Redesigning an Antibody Fv Against a Family I36 Peptidase Inhibitor

The target, a family I36 peptidase inhibitor from Pilimelia terevasa, or possibly one domain of it: MSVRRPLSTLVAVTTAATGLAFAIAAPATANAPSSHSPATAKAAGSIHVYPLTGFNGPGAWLQGNVNQCTYVGDDWNDKVRSARLEREGQVELWENYNCTGYSITVDRTGYNSIGTWVSAFRPR

The starting antibody Fv: VH: QVQLVQSGPEVKKPGTSMKISCKASGFTFTDYYIQWVRQARGQRLEWIGWINPDSGDTNYAQKFQERVTITRDMSTSTAYMELSSLRSEDTAVYYCAANQLNTPGFLYWGQGTLVTVSS VL: DIQMTQSPSSLSASVGDRVTITCRASQSISSLLNWYQQKPGRAPKLLIYAVSSLQSGVPSRFSGSGSGTDFTLTISSLQPEDFATYYCQQVRNNPRTFGQGTKLEIK

In silico complex, binder last:
């Protein structure tokens, strides 16, 4: 069985790959680096998807534009088994590429078990 | 201008290997999957596999799984497809193609590389 | 594997004709269906992706429709440059399979 790594669909912006917090040299001075905070403006239009149920396995962030239907990518087509947001908002997951057919709407509570039918998403 | 330029034609004997290059220019290499497809004379197109150049992840059609290796070199924006244990039925034109990560159509195609396998 | 069956295998038509080519998948493909045009000695050219999305630069006389397992490519008024072989392709599942092609010839 081939090993599959669903990493590449993190299309939007390499969100702060180096966004790890520095040792806080927050000595009584300085500006803490808040710009490396995950999930702020870069989370707009995004959804966290997982290849296994229960939010397990190597997940990825899929990035779309608000109100635009977006294909999940070759890595993730029919592979999403759970999904959630890590911000306020909603993202629809759709059966068909053009956001038609069966759908669910995902928020921060998420869906911990999704069948293998997801082809597109649309952030709201 | 977007281009996928493939290496030139090859004549091979059965049991040997061949390796085709596919050099991309005119687009950001890591924003596209690179697909490999072949076509024997008078036959339908046959998908071999893809690579995601950003991650290096690959997926192969089961028919080719034991014989194909797809790789890439990010410094030269070049993908490679190697097929081993060649047989006469592997004689075909081999294409690389590219689709954006968020769009399923194979938009850009290389010019094709004829590989002839004969004794 | 999802098998893709095109109909007809070949077709003769005149300039100006309306041409319809069909493609049937052996199971539902979630609208992940592309159409390509190929001329002899040339690489395929993407016409339509995801059933009905017309690729930029492709003439509007080309259109696609369908859902589930049954899909159609239509050329509304055939032009001399449209004589070629046409392939459908599903990209829902690996392997990404193509139809056997429809050769469109001048009558």
């Amino acid at each position: 069985m081939s090993v599959r790594r669903p990493l590449s669909t993190l299309v939007a912006v390499t969100t702060a790959a180096t966004g790890l917090a520095f040792a806080i040299a927050a000595p009584a001075t300085a500006n803490a680096p808040s710009s490396h905070s995950p999930a702020t403006a870069k989370a707009a239009g995004s959804i966290h998807v997982y290849p296994l149920t229960g939010f397990n396995g190597p997940g990825a962030w899929l990035q779309g534009n608000v109100n635009q239907c977006t294909y999940v990518g070759d890595d993730w087509n029919d592979k999403v088994r759970s999904a959630r947001l890590e911000r306020e908002g909603q993202v629809e997951l759709w059966e068909n590429y053009n956001c038609t057919g069966y759908s669910i709407t995902v928020d921060r509570t998420g869906y911990n078990s999704i069948g293998t039918w997801v082809s597109a998403f649309r952030p709201r | 201008q977007v281009q996928l330029v493939q290496s030139g034609p090859e004549v091979k004997k059965p049991g040997t290997s061949m390796k085709i290059s596919c050099k991309a220019s005119g687009f950001t290499f890591t924003d596209y999957y690179i697909q490999w497809v072949r076509q024997a004379r008078g036959q339908r197109l046959e998908w071999i596999g893809w690579i995601n150049p950003d991650s290096g992840d690959t997926n192969y059609a089961q028919k080719f799984q034991e014989r194909v290796t797809i790789t890439r070199d990010m410094s030269t924006s070049t993908a490679y497809m190697e097929l081993s244990s060649l047989r006469s039925e592997d004689t075909a034109v081999y294409y690389c193609a590219a689709n954006q990560l968020n769009t399923p159509g194979f938009l850009y195609w290389g010019q094709g590389t004829l590989v002839t396998v004969s004794s | 594997d999802i098998q893709m069956t095109q109909s007809p295998s070949s077709l003769s038509a005149s300039v100006g004709d309306r041409v319809t080519i069909t493609c049937r998948a052996s199971q539902s493909i979630s609208s992940l269906l592309n159409w390509y045009q190929q001329k002899p000695g040339r690489a395929p050219k993407l016409l339509i992706y995801a059933v009905s999305s017309l690729q930029s630069g492709v003439p509007s006389r080309f259109s696609g429709s369908g859902s589930g397992t049954d899909f159609t490519l239509t050329i509304s008024s055939l032009q001399p440059e449209d004589f070629a072989t046409y392939y459908c392709q599903q990209v829902r599942n690996n392997p990404r399979t193509f139809g056997q092609g429809t050769k469109l010839e001048i009558k």

The site lay mostly in the target's loops, around residues 70–78, 95–98 and 116–117, with Ser119 on a strand. Target residues carry no prefix here, while H: and L: mark the antibody's heavy and light chains, each numbered sequentially. None of these antibodies was made or assayed, so every structure and binding effect is a prediction. Each trial was compared with the baseline, the best design up to that point. The first baseline, the starting Fv, could not be placed reliably on the target.

Trial 1 put tryptophan in place of H:Asp57 in CDR-H2 and histidine in place of L:Arg96 in CDR-L3. Computed binding went down. Both replacements exchanged a charged side chain for a ring, but without a dependable pose before or after, the loss could not be traced to either.

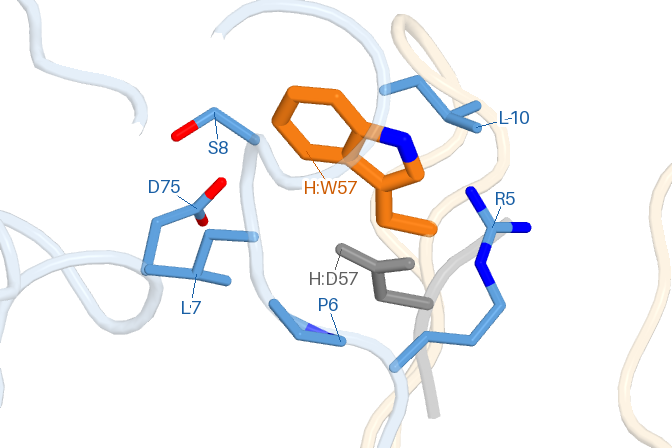
Tryptophan in place of H:Asp57 near target Arg5, Leu7 and Asp75, with the old side chain gray, the new one orange and target residues blue. Only one of the repeated predictions is pictured each time, with dashes for its possible hydrogen bonds; some don't hold up in repeat predictions, and the text doesn't count them.

Trial 2, glutamine in place of H:Trp50 in CDR-H2, was disfavored by the calculation. A broad aromatic surface gave way to a smaller, flexible amide. The pose remained uncertain, so no particular contact accounted for the result.

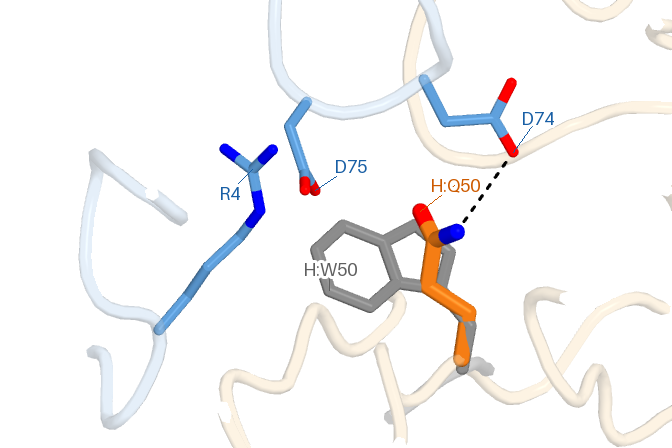
Glutamine in place of H:Trp50, with target Arg4, Asp74 and Asp75.

Trial 3 combined lysine in place of H:Tyr33 in CDR-H1 with serine in place of H:Asn102 in CDR-H3. Predicted affinity was lower. Trading a ring for a positive charge and shortening a polar side chain left the Fv without a settled position, and the two effects could not be separated.

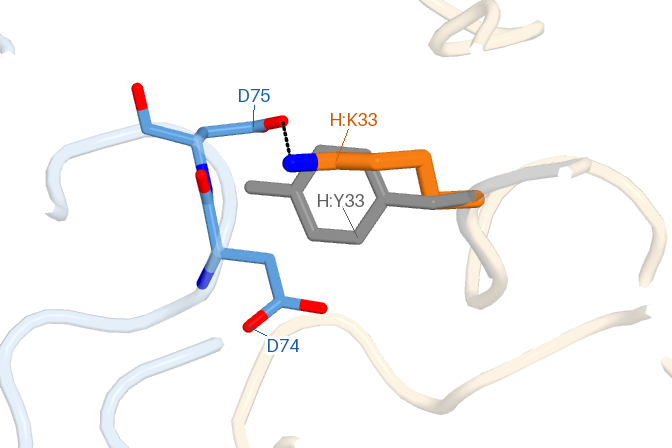
Lysine in place of H:Tyr33 by target Asp74 and Asp75, with the old binder laid onto the new pose.

In trial 4, alanine in place of L:Ser31 in CDR-L1 left computed binding about the same. Removing the hydroxyl did nothing to define the pose, and the starting Fv remained the baseline.

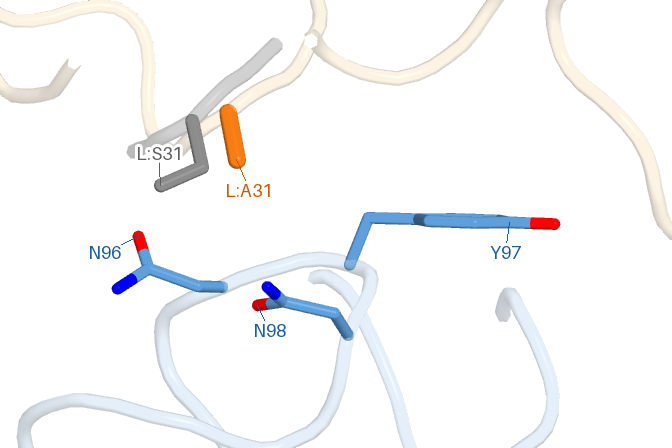
Alanine in place of L:Ser31, with target Asn96, Tyr97 and Asn98.

Trial 5, glycine in place of L:Ala50 in CDR-L2, was predicted to be helpful. The Fv now had a credible pose, in which L:Gly50 only grazed Tyr97. So light a contact hardly explained the gain, but losing the methyl group may have made room for the tyrosine or let the loop adjust. This design became the baseline.

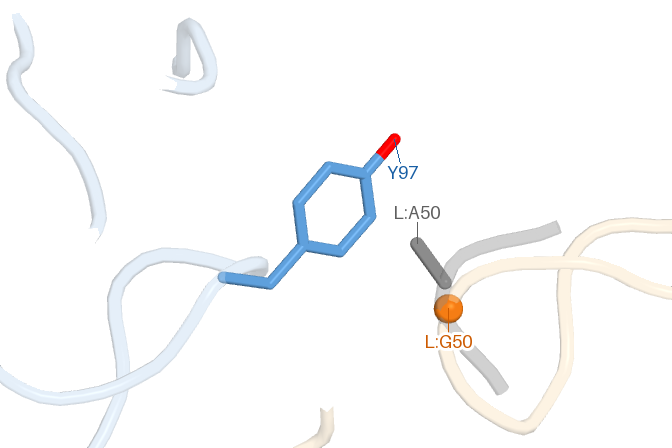
Glycine in place of L:Ala50, beside target Tyr97.

Trial 6 put lysine in place of L:Arg96 and was predicted to be harmless, though no improvement. The arginine had both packed against Asp74 and formed a salt bridge with it, and lysine kept only the salt bridge. Elsewhere, H:Asn99 lost its hydrogen bond to Asp74 and L:Arg92 its packing against Asp78. Preserving the charge pair was apparently enough, but the baseline kept its arginine.

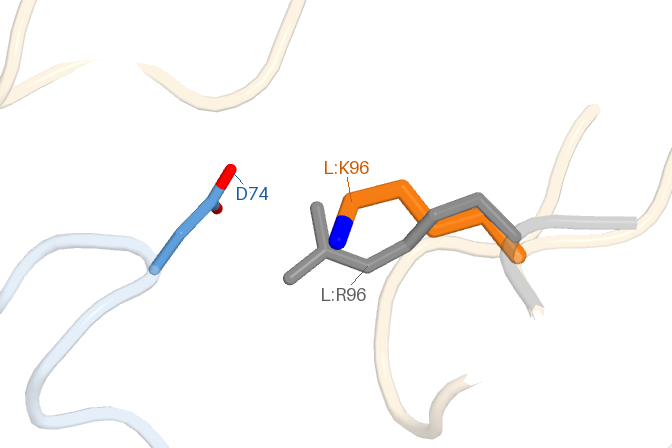
Lysine in place of L:Arg96, beside target Asp74.

Trial 7 paired proline in place of H:Gly105 in CDR-H3 with alanine in place of L:Gly50. Computed binding fell sharply, and the pose became unreliable. H:Gly105 had made no lasting contact with the target, but proline could have restricted the loop's shape. The alanine also undid trial 5, so proline could not be blamed alone.

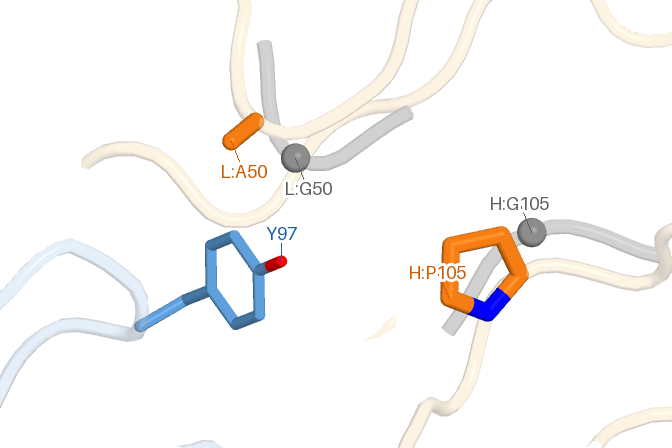
Proline in place of H:Gly105 and alanine in place of L:Gly50, laid onto the earlier pose with target Tyr97.

Trial 8, arginine in place of L:Ser30 in CDR-L1, lowered predicted affinity. The serine's backbone had been hydrogen-bonded to the backbone of Tyr97. Arginine formed a salt bridge with Asp78 and a hydrogen bond with Ser119, and it packed against Glu95 and Trp117 while bonding to their backbones. However, the pose shifted, the Tyr97 bond disappeared, and L:Arg92 no longer packed against Asp78. Accommodating the long side chain seemed to cost more than its new contacts returned.

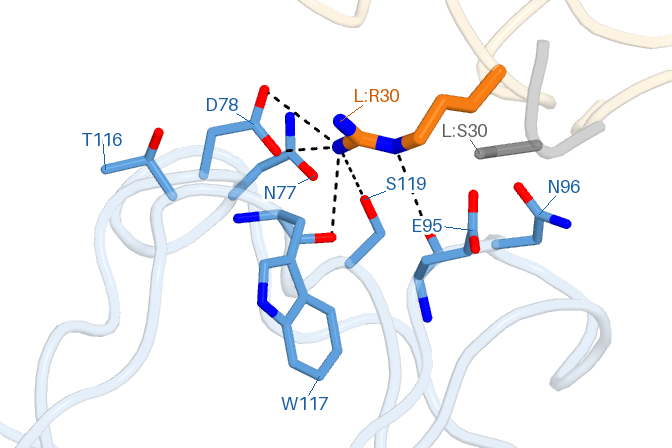
Arginine in place of L:Ser30, among target Asp78, Glu95, Trp117 and Ser119.

Trial 9 put phenylalanine in place of H:Tyr33 and tyrosine in place of H:Asn99 in CDR-H3. The calculation strongly disfavored the pair. H:Tyr33 had packed against Leu7, Asp74 and Asp75, with hydrogen bonds to both aspartate backbones and the Asp75 side chain, while H:Asn99 had bonded to Asp74. No trustworthy pose survived. Phenylalanine lacks the hydroxyl and tyrosine is much bulkier than asparagine, so either could have disrupted this polar network.

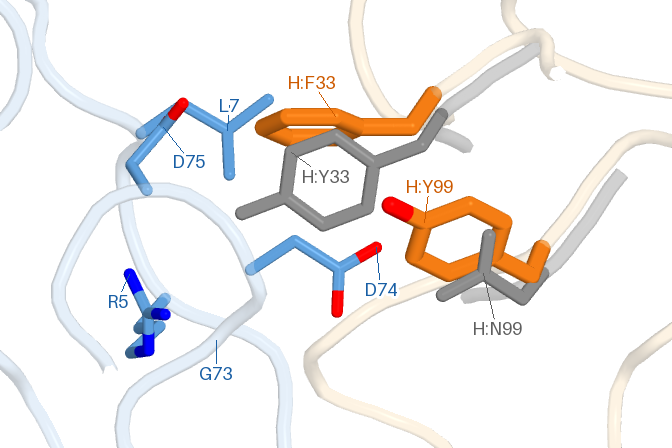
Phenylalanine in place of H:Tyr33 and tyrosine in place of H:Asn99, laid onto the earlier pose near target Leu7, Asp74 and Asp75.

Trial 10 joined asparagine in place of H:Asp57 with isoleucine in place of H:Leu101 in CDR-H3. Computed binding went up. The aspartate had made no persistent contact, whereas asparagine hydrogen-bonded to Asp75, plausibly because a neutral amide can approach a carboxylate without repulsion. The leucine had packed against Leu7, while isoleucine only brushed Tyr71, Gly73 and Asp74. As the pose shifted, H:Asn102 gained packing against Thr70 and a hydrogen bond to the Tyr71 backbone. Neither replacement was tried alone, and both entered the baseline.

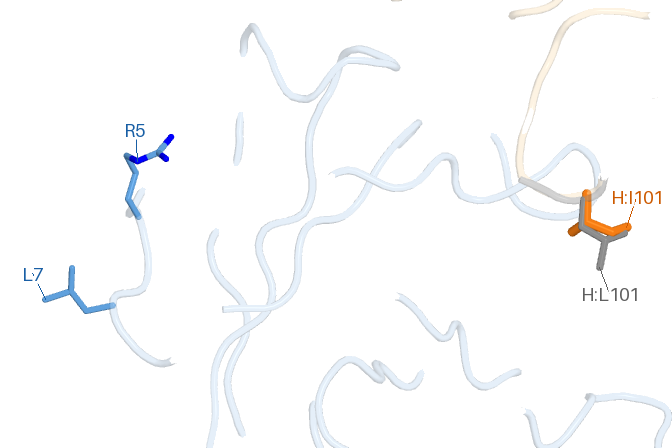
Isoleucine in place of H:Leu101, with target Arg5 and Leu7.

Trial 11 put arginine in place of L:Ser30 on this baseline, and predicted affinity was much lower. Arginine again paired with Asp78, packed against Glu95 and Trp117, and bonded to the Trp117 backbone, while the Tyr97 backbone bond was lost. In the shifted pose, H:Tyr33 gained packing against Gly73 and L:Ser31 against Asn96. But L:Leu32 came away from Tyr71 and Tyr97, and H:Asn102 lost its bond to Tyr71. The salt bridge evidently did not compensate for a looser hold on the tyrosines.

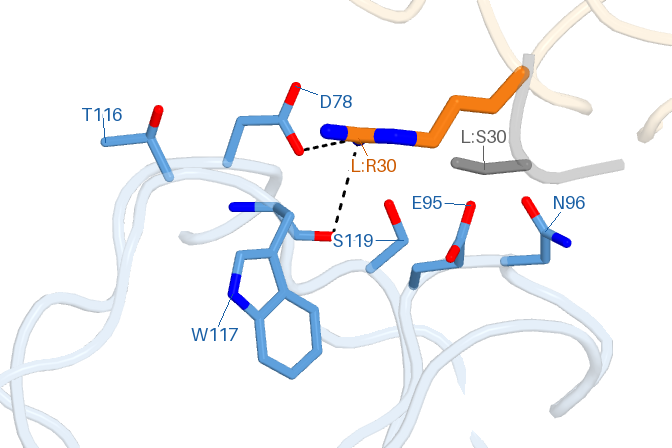
Arginine in place of L:Ser30, with target Asp78, Glu95, Asn96 and Trp117.

Trial 12, asparagine in place of L:Ser30, was favored by the calculation. Asparagine packed against Glu95 and hydrogen-bonded to Ser119 and to the backbones of Glu95 and Trp117. Unlike arginine, it also preserved the backbone bond with Tyr97, although the pose shifted and L:Tyr49 stopped packing against that residue. A short amide seemed able to reach new partners without sacrificing the existing bond. L:Asn30 joined the baseline.

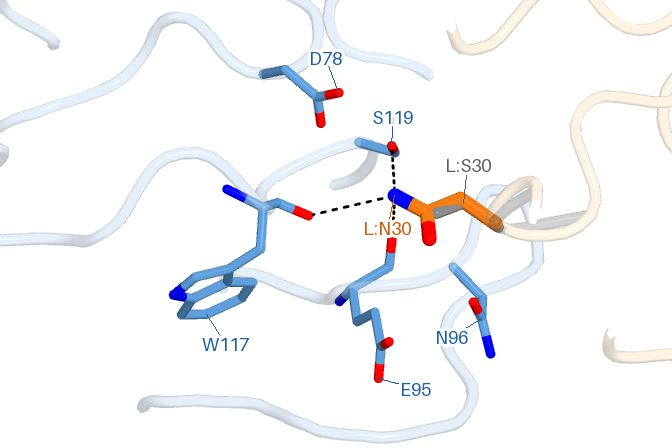
Asparagine in place of L:Ser30 near target Glu95, Trp117 and Ser119, with the old binder laid onto the new pose.

Trial 13 used arginine in place of L:Leu32 in CDR-L1 and phenylalanine in place of L:Arg96. Computed binding dropped steeply. The leucine had offered a nonpolar surface to Tyr71 and Tyr97, and the original arginine had paired with Asp74. The variant had no dependable pose. Putting a charge against the rings or removing one beside the aspartate could each have been responsible.

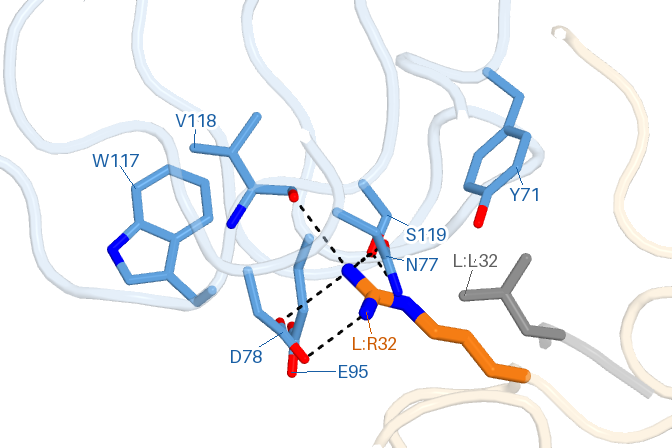
Arginine in place of L:Leu32, with target Tyr71, Asp78, Glu95 and Trp117.

Trial 14, arginine in place of the framework residue L:Tyr49, was predicted to be very harmful. Both side chains made only glancing contact with Tyr97, so the contacts did not explain the loss. The pose shifted, and the tyrosine may have been supporting neighboring antibody loops.

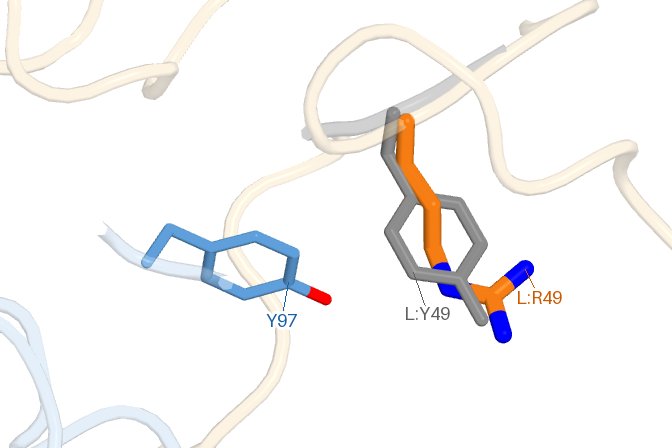
Arginine in place of L:Tyr49 by target Tyr97, with the old binder laid onto the new pose.

Trial 15 combined threonine in place of H:Tyr33 with arginine in place of L:Asn30. Predicted affinity was far lower, and the Fv could no longer be placed with confidence. Threonine was probably too short to reproduce the tyrosine's contacts with Asp74 and Asp75, and the asparagine's bonds to Glu95, Tyr97, Trp117 and Ser119 were also at stake. Arginine had already been disfavored here, but each replacement's share remained unknown.

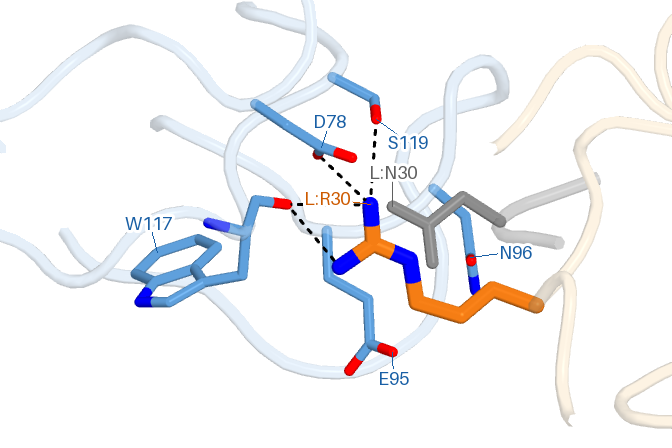
Arginine in place of L:Asn30, among target Asp78, Glu95, Trp117 and Ser119.

The best design was that of trial 12, carrying H:Asn57, H:Ile101, L:Asn30 and L:Gly50. Its computed binding was far better than that of the starting Fv, although its interface was predicted with only moderate confidence.

Its sequence was: VH: QVQLVQSGPEVKKPGTSMKISCKASGFTFTDYYIQWVRQARGQRLEWIGWINPDSGNTNYAQKFQERVTITRDMSTSTAYMELSSLRSEDTAVYYCAANQINTPGFLYWGQGTLVTVSS VL: DIQMTQSPSSLSASVGDRVTITCRASQSINSLLNWYQQKPGRAPKLLIYGVSSLQSGVPSRFSGSGSGTDFTLTISSLQPEDFATYYCQQVRNNPRTFGQGTKLEIK

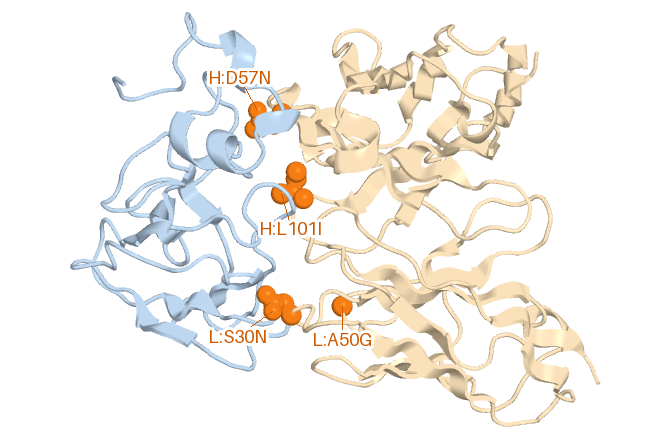
The final complex, with the target pale blue, the antibody pale orange and side chains that differ from the start as orange spheres.

Against this target, the predictions favored surrounding Asp74 and Asp75 with hydrogen-bond donors and aromatic rings. H:Gln35 and H:Asn99 bonded to Asp74, H:Asn52 bonded to Asp75, H:Trp50 packed against both, and H:Tyr33 supplied bonds as well as packing. Positive side chains completed the acidic site, with L:Arg96, or about equally lysine, at Asp74 and L:Arg92 at Asp78. Tyr71 and Tyr97 were met by nonpolar L:Leu32 and H:Pro104, with H:Asn102 holding the Tyr71 backbone. The calculation also preferred glycine to alanine at L:50, a short amide at L:30, and H:Asn57 with H:Ile101 as a pair.

The predictions argued against arginine at L:30 or L:49 and glutamine at H:50. Variants that replaced H:Tyr33, H:Asn99 or L:Leu32, or removed the charge at L:96, were also disfavored, though always alongside another replacement. Added contacts were favored at L:30 only when the backbone bond with Tyr97 survived.